# Designing a nanobody against integration host factor subunit alpha

Target, integration host factor subunit alpha from Delftia acidovorans: MELTVESLDSPALTKAQLADLLFDEIGLNKRESKEMVDAFFELISQSLVTGEDVKLSGFGNFQIRTKAPRPGRNPRTGEAIPIEARRVVTFHASSKLKEQIQEGTTGSAS

Starting nanobody (VHH): QVQLVESGGALVQPGGSLRLSCAASGFTSGDYMDSWYRQAPGKEREWVAAILNGGSGTSYEDSVKGRFTISRDDARNTVYLQMNSLKPEDTAVYYCARLDYAGSLLSLYWGQGTQVTVSS

Predicted starting complex, target first:
């Protein structure tokens, strides 16, 4: 199946559009395709919420990091407002994905 | 050749427990999401639970939450579904499925199914 820019009304791929593209491709009906996409992202979220990294071989690594508390200040009043400890997530693309991205930007020009 | 084989289906009484196994063989990547589905007579197939290879994330359909636990043993290439507090409405053929998302193609593989019957 080939999609063109005109068949997508959005500049970005959404979960709903991903589910629609998978309908008919992998032997699931529309409801099942939606559930599968939702489950996939729910699994990633659940791991990150519990503080575990998610490693998707050939794609990338989502890493949970804890940033320490540090001093801060209200720039209007000068009042001390400490920055609390927080958990953040970062994404690091795999070497394979980085290579594919570079080939995609030049693949049609040769 | 890739294969998924379910086992452990049985007849059990309401309130009982059962553990299903799904043995995977022939798969060469570690990029997959494993799921359990079930289909009762005359009903559509429904998703039950899923687990991601590469993290500890699990997800469950609401009606089984707190009663069923999906897990995996990577050394045996096996996914489990521990089913507790079984009810007659859990009666179905249970299928495991593997979404292989390595490379440029998505492939969904199914096992043959194992029958679970919850009856007095």
């Amino acid at each position: 199946m080939e999609l063109t820019v005109e068949s997508l009304d959005s500049p970005a791929l959404t979960k709903a559009q991903l589910a629609d593209l998978l309908f008919d491709e992998i032997g699931l009906n529309k409801r099942e395709s939606k559930e599968m996409v939702d489950a996939f992202f729910e699994l990633i979220s659940q791991s990150l919420v519990t503080g575990e990294d998610v490693k998707l071989s050939g794609f990338g690594n989502f890493q949970i990091r804890t940033k320490a508390p540090r001093p801060g200040r209200n720039p209007r009043t000068g009042e001390a407002i400490p920055i609390e400890a927080r958990r953040v997530v970062t994404f690091h693309a795999s070497s394979k994905l980085k290579e594919q991205i570079q080939e995609g930007t030049t693949g049609s020009a040769s | 050749q890739v294969q998924l084989v379910e086992s452990g289906g049985a007849l059990v009484q309401p309130g009982g427990s059962l553990r299903l196994s799904c043995a995977a063989s022939g798969f060469t990547s570690g990029d997959y999401m494993d799921s359990w589905y079930r289909q009762a007579p005359g009903k559509e197939r429904e998703w039950v639970a899923a687990i991601l290879n590469g993290g500890s994330g699990t997800s469950y359909e609401d009606s089984v939450k707190g009663r069923f636990t999906i897990s995996r043993d990577d050394a045996r290439n096996t996914v489990y579904l521990q089913m507790n507090s079984l009810k007659p409405e859990d009666t179905a053929v249970y299928y495991c499925a593997r979404l292989d998302y390595a490379g440029s193609l998505l492939s969904l593989y199914w096992g043959q199914g194992t029958q679970v019957t919850v009856s007095s």

The site is largely helical. It offers nonpolar target residues such as Leu22, Ile26, Met36, Phe40 and Leu43, along with the charged Arg31 and Glu32. It also takes in a target strand, Val54 to Leu56, and the nearby loop residues Glu52 and Ser57.

All structures, and all verdicts on whether a mutation strengthens, weakens or preserves binding, are computed rather than measured. Numbering runs sequentially along each chain, with no antibody scheme. Every mutation is in the binder, and each step starts from the best design so far.

## The binder loops facing the target strand

Problem 1. Is Asp31→Ile in CDR1, with Gly54→Ile and Ser56→Gly in CDR2, an upgrade?

Solution. No, it is predicted to be a large downgrade. Asp31 originally hydrogen-bonds to the backbone of target Ser57, and Ser56 to target Glu52, while Gly54 has no steady partner. Removing both polar side chains may be costly, but the variant cannot be placed reliably enough to tell.

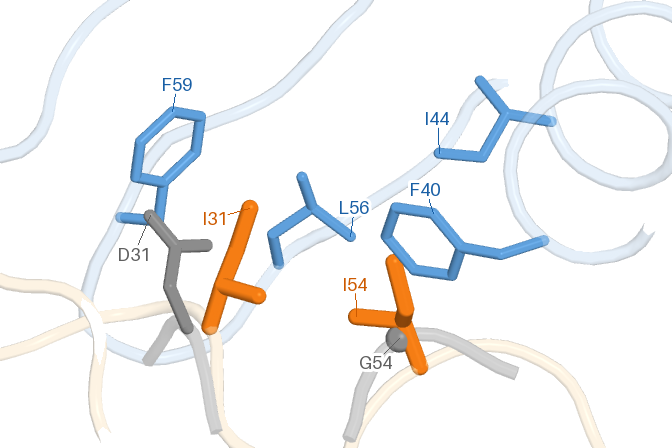
Asp31→Ile and Gly54→Ile with target Phe40, Ile44, Leu56 and Phe59, the old binder overlaid on the new pose; old side chains are gray, new ones orange and target residues blue. The close-ups each come from a single predicted structure, whose polar contacts are dashed; a bond that most other predictions lack is treated as absent in the text.

Problem 2. Is the Tyr101→Phe variant, changed in CDR3, a tighter or a looser binder than the starting design?

Solution. Neither; predicted affinity is about the same, and the starting design stays. Both rings rest against target Phe40 and Leu56, which suggests that the hydroxyl adds little.

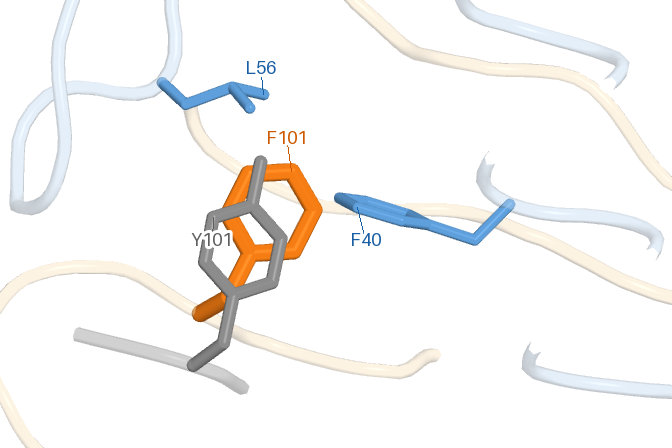
Tyr101→Phe beside target Phe40 and Leu56.

Problem 3. True or false: Asp31→Ile, with Gly103→Arg and Leu108→Asp in CDR3, changes binding very little.

Solution. False; predicted binding deteriorates sharply. Beforehand, Gly103 grazes target Lys96 and Leu108 lies against target Ile26 and Leu28. A carboxylate would probably suit that greasy patch poorly, but the new contacts are uncertain and no mutation can be singled out.

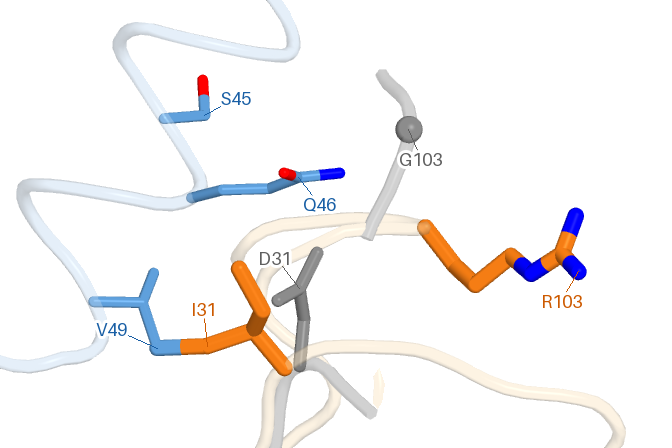
Asp31→Ile and Gly103→Arg with target Ser45, Gln46 and Val49, the old binder overlaid on the new pose.

Problem 4. Does Asp31→Ile alone compromise binding?

Solution. No, it roughly matches the starting design in the prediction, and is not adopted. Isoleucine gives up the hydrogen bond to target Ser57 and leans on target Leu56 and Ser57, apparently an even trade. By itself, then, it does not explain steps 1 and 3.

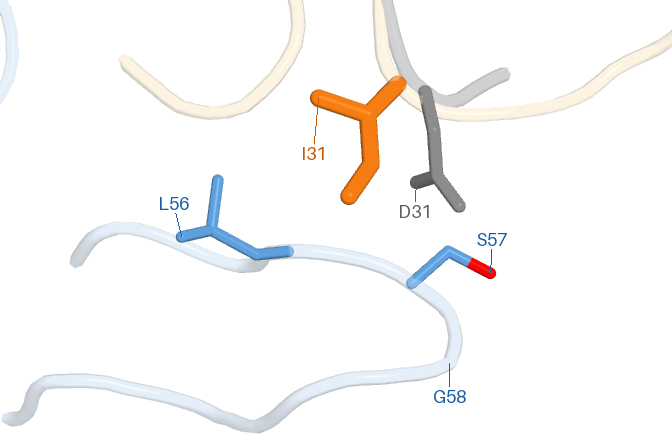
Asp31→Ile beside target Leu56, Ser57 and Gly58.

Problem 5. Claim: combining Gly54→Leu, Ser56→Ile and Tyr101→Phe makes a better binder. Agree or disagree?

Solution. Agree, it is predicted to bind better, and all three mutations are carried forward. Leu54 reaches target Leu56, where glycine offers no side chain. Ile56 exchanges serine's hydrogen bond for packing against target Thr50 and Glu52, and its backbone bonds to target Ser47. Phe101 stays on target Phe40. The added nonpolar surface in CDR2 may help, though this step cannot divide the credit.

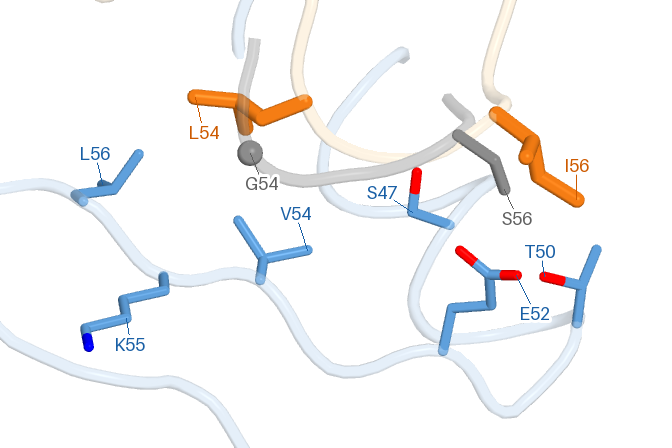
Ser56→Ile and Gly54→Leu near target Ser47, Thr50, Glu52 and Leu56.

## The nonpolar helix face and its border

Problem 6. Is Leu99→Trp in CDR3 an upgrade?

Solution. Yes, a predicted upgrade, and it joins the best design so far. Leucine contacts target Met36, whereas tryptophan spans target Met36 and Phe40. The broad indole ring probably buries more of this nonpolar face, and both methionine and phenylalanine are good partners for an aromatic side chain.

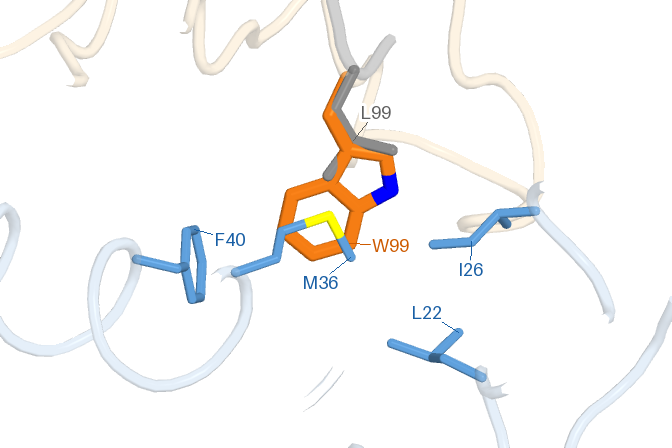
Leu99→Trp among target Leu22, Ile26, Met36 and Phe40.

Problem 7. Relative to the best design so far, is the Ile56→Ala variant tighter or looser?

Solution. Slightly looser, as modelled. Alanine loses the contact with target Thr50, and its backbone bonds to target Glu52 instead of Ser47. A methyl group may be too short to engage this edge of the site.

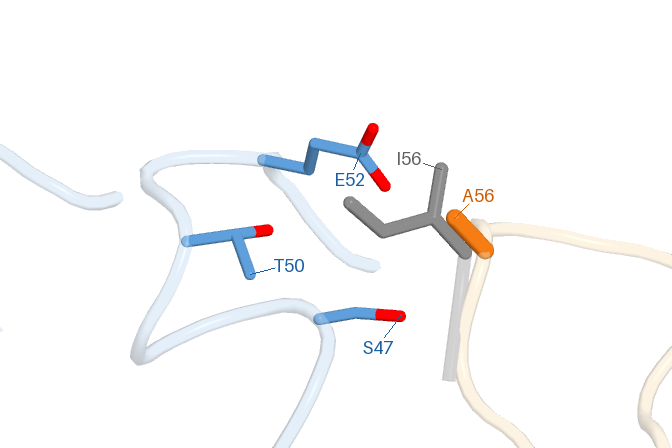
Ile56→Ala beside target Ser47, Thr50 and Glu52.

Problem 8. True or false: Asp31→Tyr, Leu54→Tyr and Ile56→Arg together change binding very little.

Solution. False; computed binding is far worse. Tyr31 meets target Ser57, Tyr54 meets target Val54, and Arg56 forms a salt bridge with target Glu52. However, the old hydrogen bonds to target Ser57 and Ser47 disappear. The contacts do not explain so large a drop, but they show that a new salt bridge guarantees nothing.

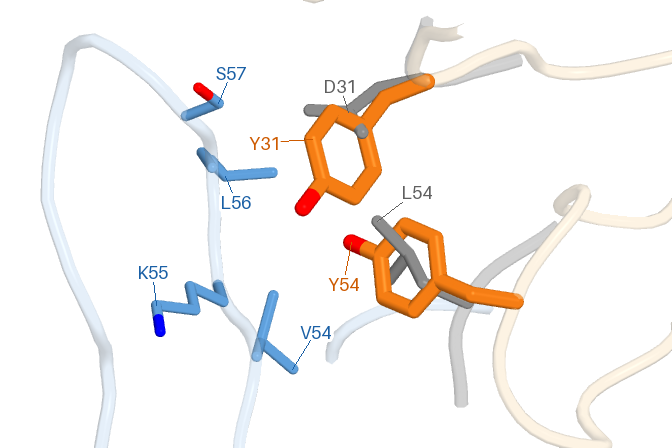
Leu54→Tyr and Asp31→Tyr along target Val54, Lys55, Leu56 and Ser57.

Problem 9. Does Met33→Tyr in CDR1 compromise binding?

Solution. Yes, the prediction is plainly worse. Tyrosine touches the same target residues as methionine: Met36, Ala39, Phe40 and Leu43. Elsewhere, binder framework residues Glu44 and Arg45 lose their hold on target Arg31, and Ile56 loses its backbone bond to target Ser47. The rigid ring may nudge the binder enough to strain distant contacts.

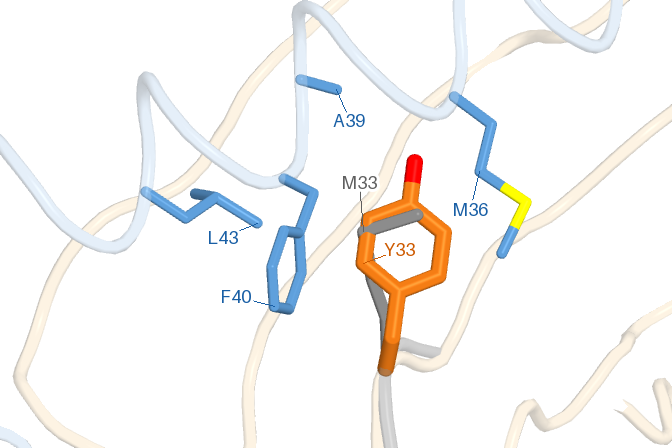
Met33→Tyr among target Met36, Ala39, Phe40 and Leu43.

Problem 10. Claim: Met33→Trp improves on the best design so far. Agree or disagree?

Solution. Disagree; it is predicted to bind far worse, with no dependable placement on the target. Together with step 9, this suggests that the space around position 33 fits a slim, flexible chain and grows less accommodating as rings get larger.

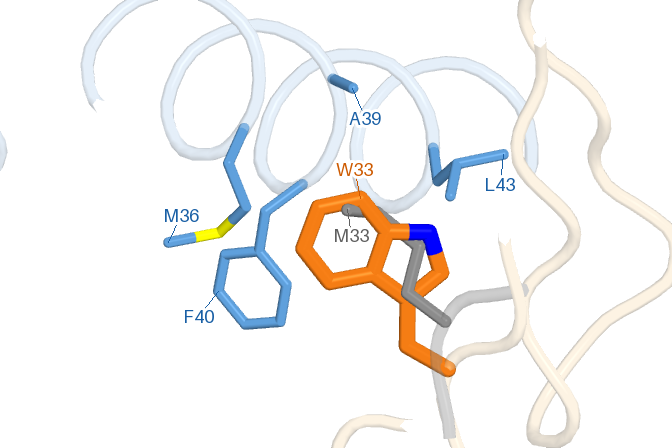
Met33→Trp with target Met36, Ala39, Phe40 and Leu43.

## The CDR2 and CDR3 flanks

Problem 11. Is the combination of Ile56→His, Trp99→Phe and Leu108→Phe an upgrade?

Solution. No, it is a large predicted downgrade, and the binder shifts position. His56 only brushes target Glu52, Phe99 leaves target Met36 and Phe40, and Phe108 keeps target Ile26 but swaps Leu28 for Met1. Binder Met33 also loses target Ala39 and Leu43. The new contacts seem a poor replacement for the grip on the helix.

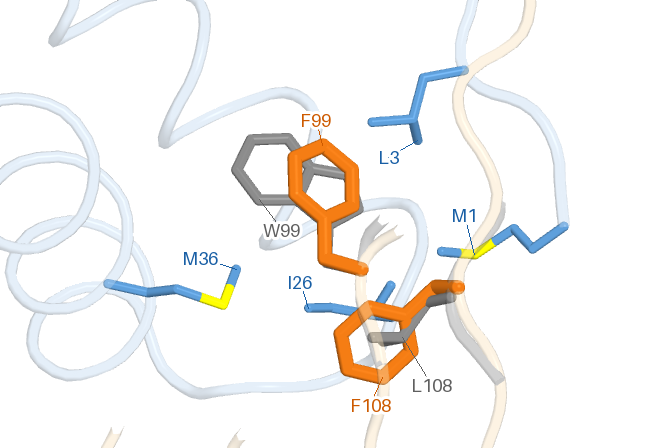
Leu108→Phe and Trp99→Phe with target Met1, Leu3, Ile26 and Met36, the old binder overlaid on the new pose.

Problem 12. Is a variant with Asp31→Ile, Thr58→Trp and Leu106→Ile tighter or looser?

Solution. Much looser, by prediction. Beforehand, Thr58 in CDR2 bonds through its backbone to target Gln46, and Leu106 in CDR3 skims target Glu25 and Ile26. The variant has no trustworthy bound structure, so the cause remains open.

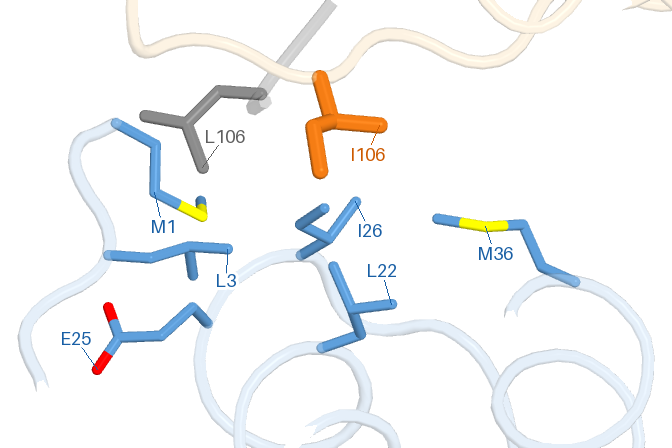
Leu106→Ile with target Leu22, Glu25, Ile26 and Met36.

Problem 13. True or false: Ser104→Ile in CDR3 leaves binding essentially unchanged.

Solution. False, though narrowly; predicted binding slips slightly. Neither side chain contacts the target steadily, but binder Leu108 loses target Ile26. The branched isoleucine may act indirectly, by altering the loop's shape.

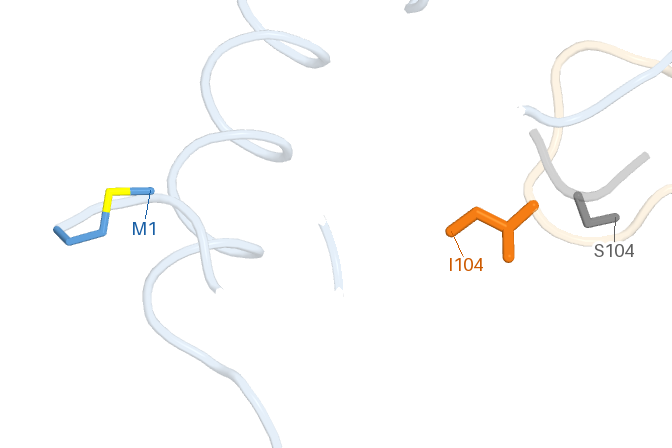
Ser104→Ile with target Met1.

Problem 14. Does Ile56→Ser compromise binding relative to the best design so far?

Solution. No, modelled binding is about equal, and Ile56 stays. Serine gives up packing against target Thr50, but keeps the backbone bond to target Ser47 and adds hydrogen bonding to target Glu52. A polar side chain can apparently make up for the lost packing in a way that alanine cannot.

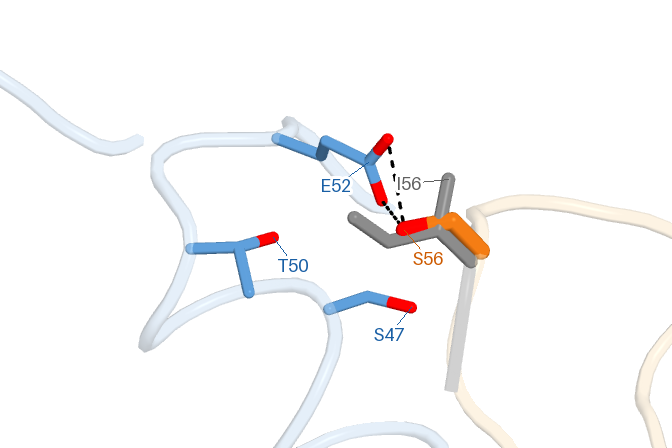
Ile56→Ser beside target Ser47, Thr50 and Glu52.

Problem 15. Claim: Ala50→Ser, Thr58→His and Leu106→Phe together make a better binder. Agree or disagree?

Solution. Disagree; it is expected to bind worse. Position 50 in CDR2 still grazes target Ala39 and Leu43, and His58 keeps the backbone bond to target Gln46. Phe106 reaches target Leu22, but binder Leu52, Ser59 and Leu108 lose target Phe40, Leu43 and Ile26, respectively. Those losses may outweigh the gain.

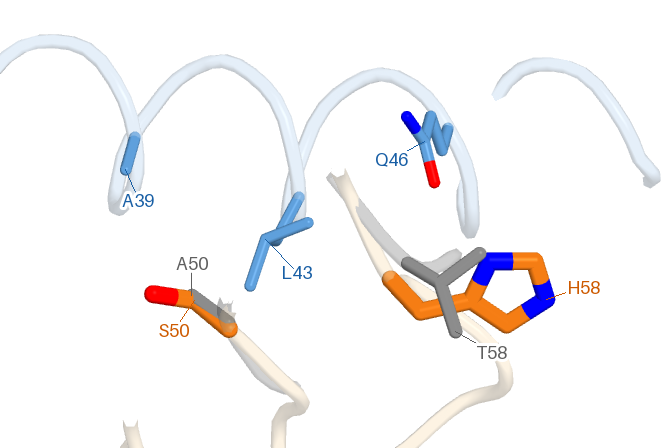
Thr58→His and Ala50→Ser near target Ala39, Leu43 and Gln46.

Problem 16. Is Asp31→Ile with Ile56→Gly and Trp99→Leu an upgrade?

Solution. No, it is a severe predicted downgrade, and the binder's position becomes uncertain. The mutations remove the side chains that engage target Ser57, Thr50, and Met36 with Phe40. Undoing step 6 probably contributes, and glycine may also loosen CDR2.

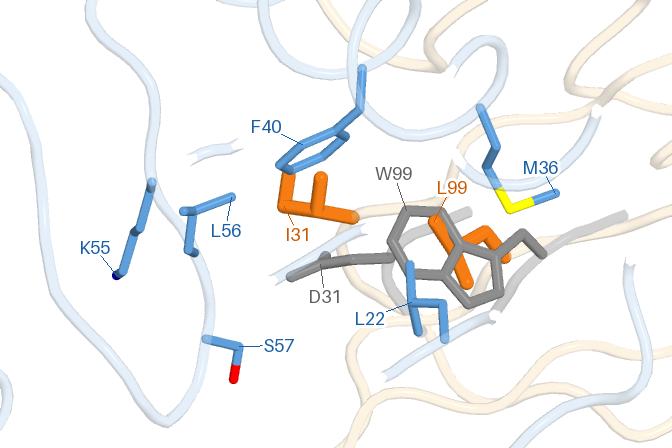
Asp31→Ile and Trp99→Leu with target Met36, Phe40, Leu56 and Ser57.

Problem 17. Is a variant with Asp31→Ile, Trp99→Leu and Leu105→Thr tighter or looser?

Solution. Far looser in the prediction, again without a reliable placement. Leu105 in CDR3 has only glancing contact with target Leu22 and Ile26 beforehand. Losing Trp99 is a plausible cause shared with step 16, but neither step isolates it.

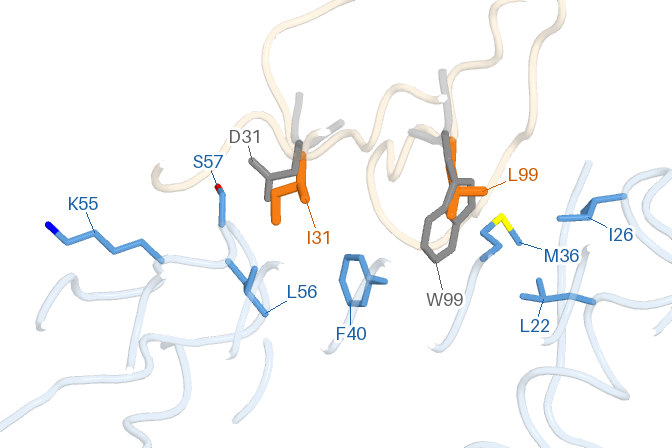
Asp31→Ile and Trp99→Leu with target Leu22, Ile26, Met36, Phe40 and Ser57.

Problem 18. True or false: Thr58→Gln leaves binding essentially unchanged.

Solution. False; predicted binding improves slightly, and the mutation is kept. Both residues bond to target Gln46 through the binder backbone, so the contacts do not explain this small gain.

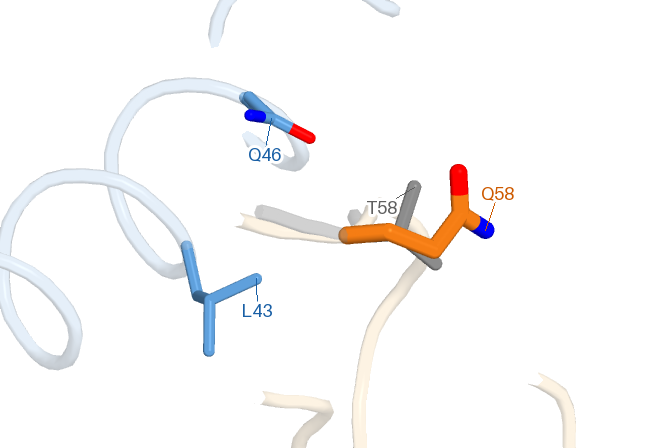
Thr58→Gln near target Leu43 and Gln46.

## The whole interface

The best design overall carries Gly54→Leu, Ser56→Ile, Thr58→Gln, Leu99→Trp and Tyr101→Phe. Its predicted binding is far better than the starting design's, and its interface is modelled with moderate confidence.

Final sequence: QVQLVESGGALVQPGGSLRLSCAASGFTSGDYMDSWYRQAPGKEREWVAAILNLGIGQSYEDSVKGRFTISRDDARNTVYLQMNSLKPEDTAVYYCARWDFAGSLLSLYWGQGTQVTVSS

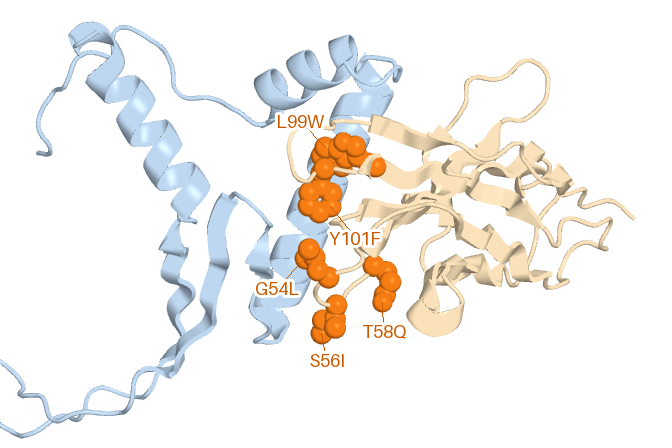
The final complex, with the target pale blue, the binder pale orange and the side chains that differ from the start as orange spheres.

The predictions favor a nonpolar center of carefully chosen size. Binder position 99 does better with tryptophan than leucine, covering target Leu22, Met36 and Phe40 in the final model, while position 33 prefers flexible methionine to a large ring. Binder Leu52 and an aromatic residue at 101 also meet target Phe40. To either side, Leu54 covers target Leu56 and Leu108 covers target Ile26 and Leu28, though neither is tested alone.

Around this center, the favored design keeps its polar contacts: framework Glu44 and Arg45 pair with target Arg31 and Glu32, and the CDR2 backbone bonds to target Gln46 and Ser47. Binder position 56 accepts isoleucine or serine, and 58 slightly prefers glutamine to threonine. Asp31 bonds to target Ser57, although isoleucine does about as well in the starting design.

The predictions argue against tyrosine or tryptophan at binder position 33, against shrinking Trp99 and, more mildly, against alanine at 56 or isoleucine at 104. Glycine at 56 and aspartate at 108 are suspect, but appear only alongside other mutations. Above all, they favor contacts that are added while the existing hold on the helix face is preserved.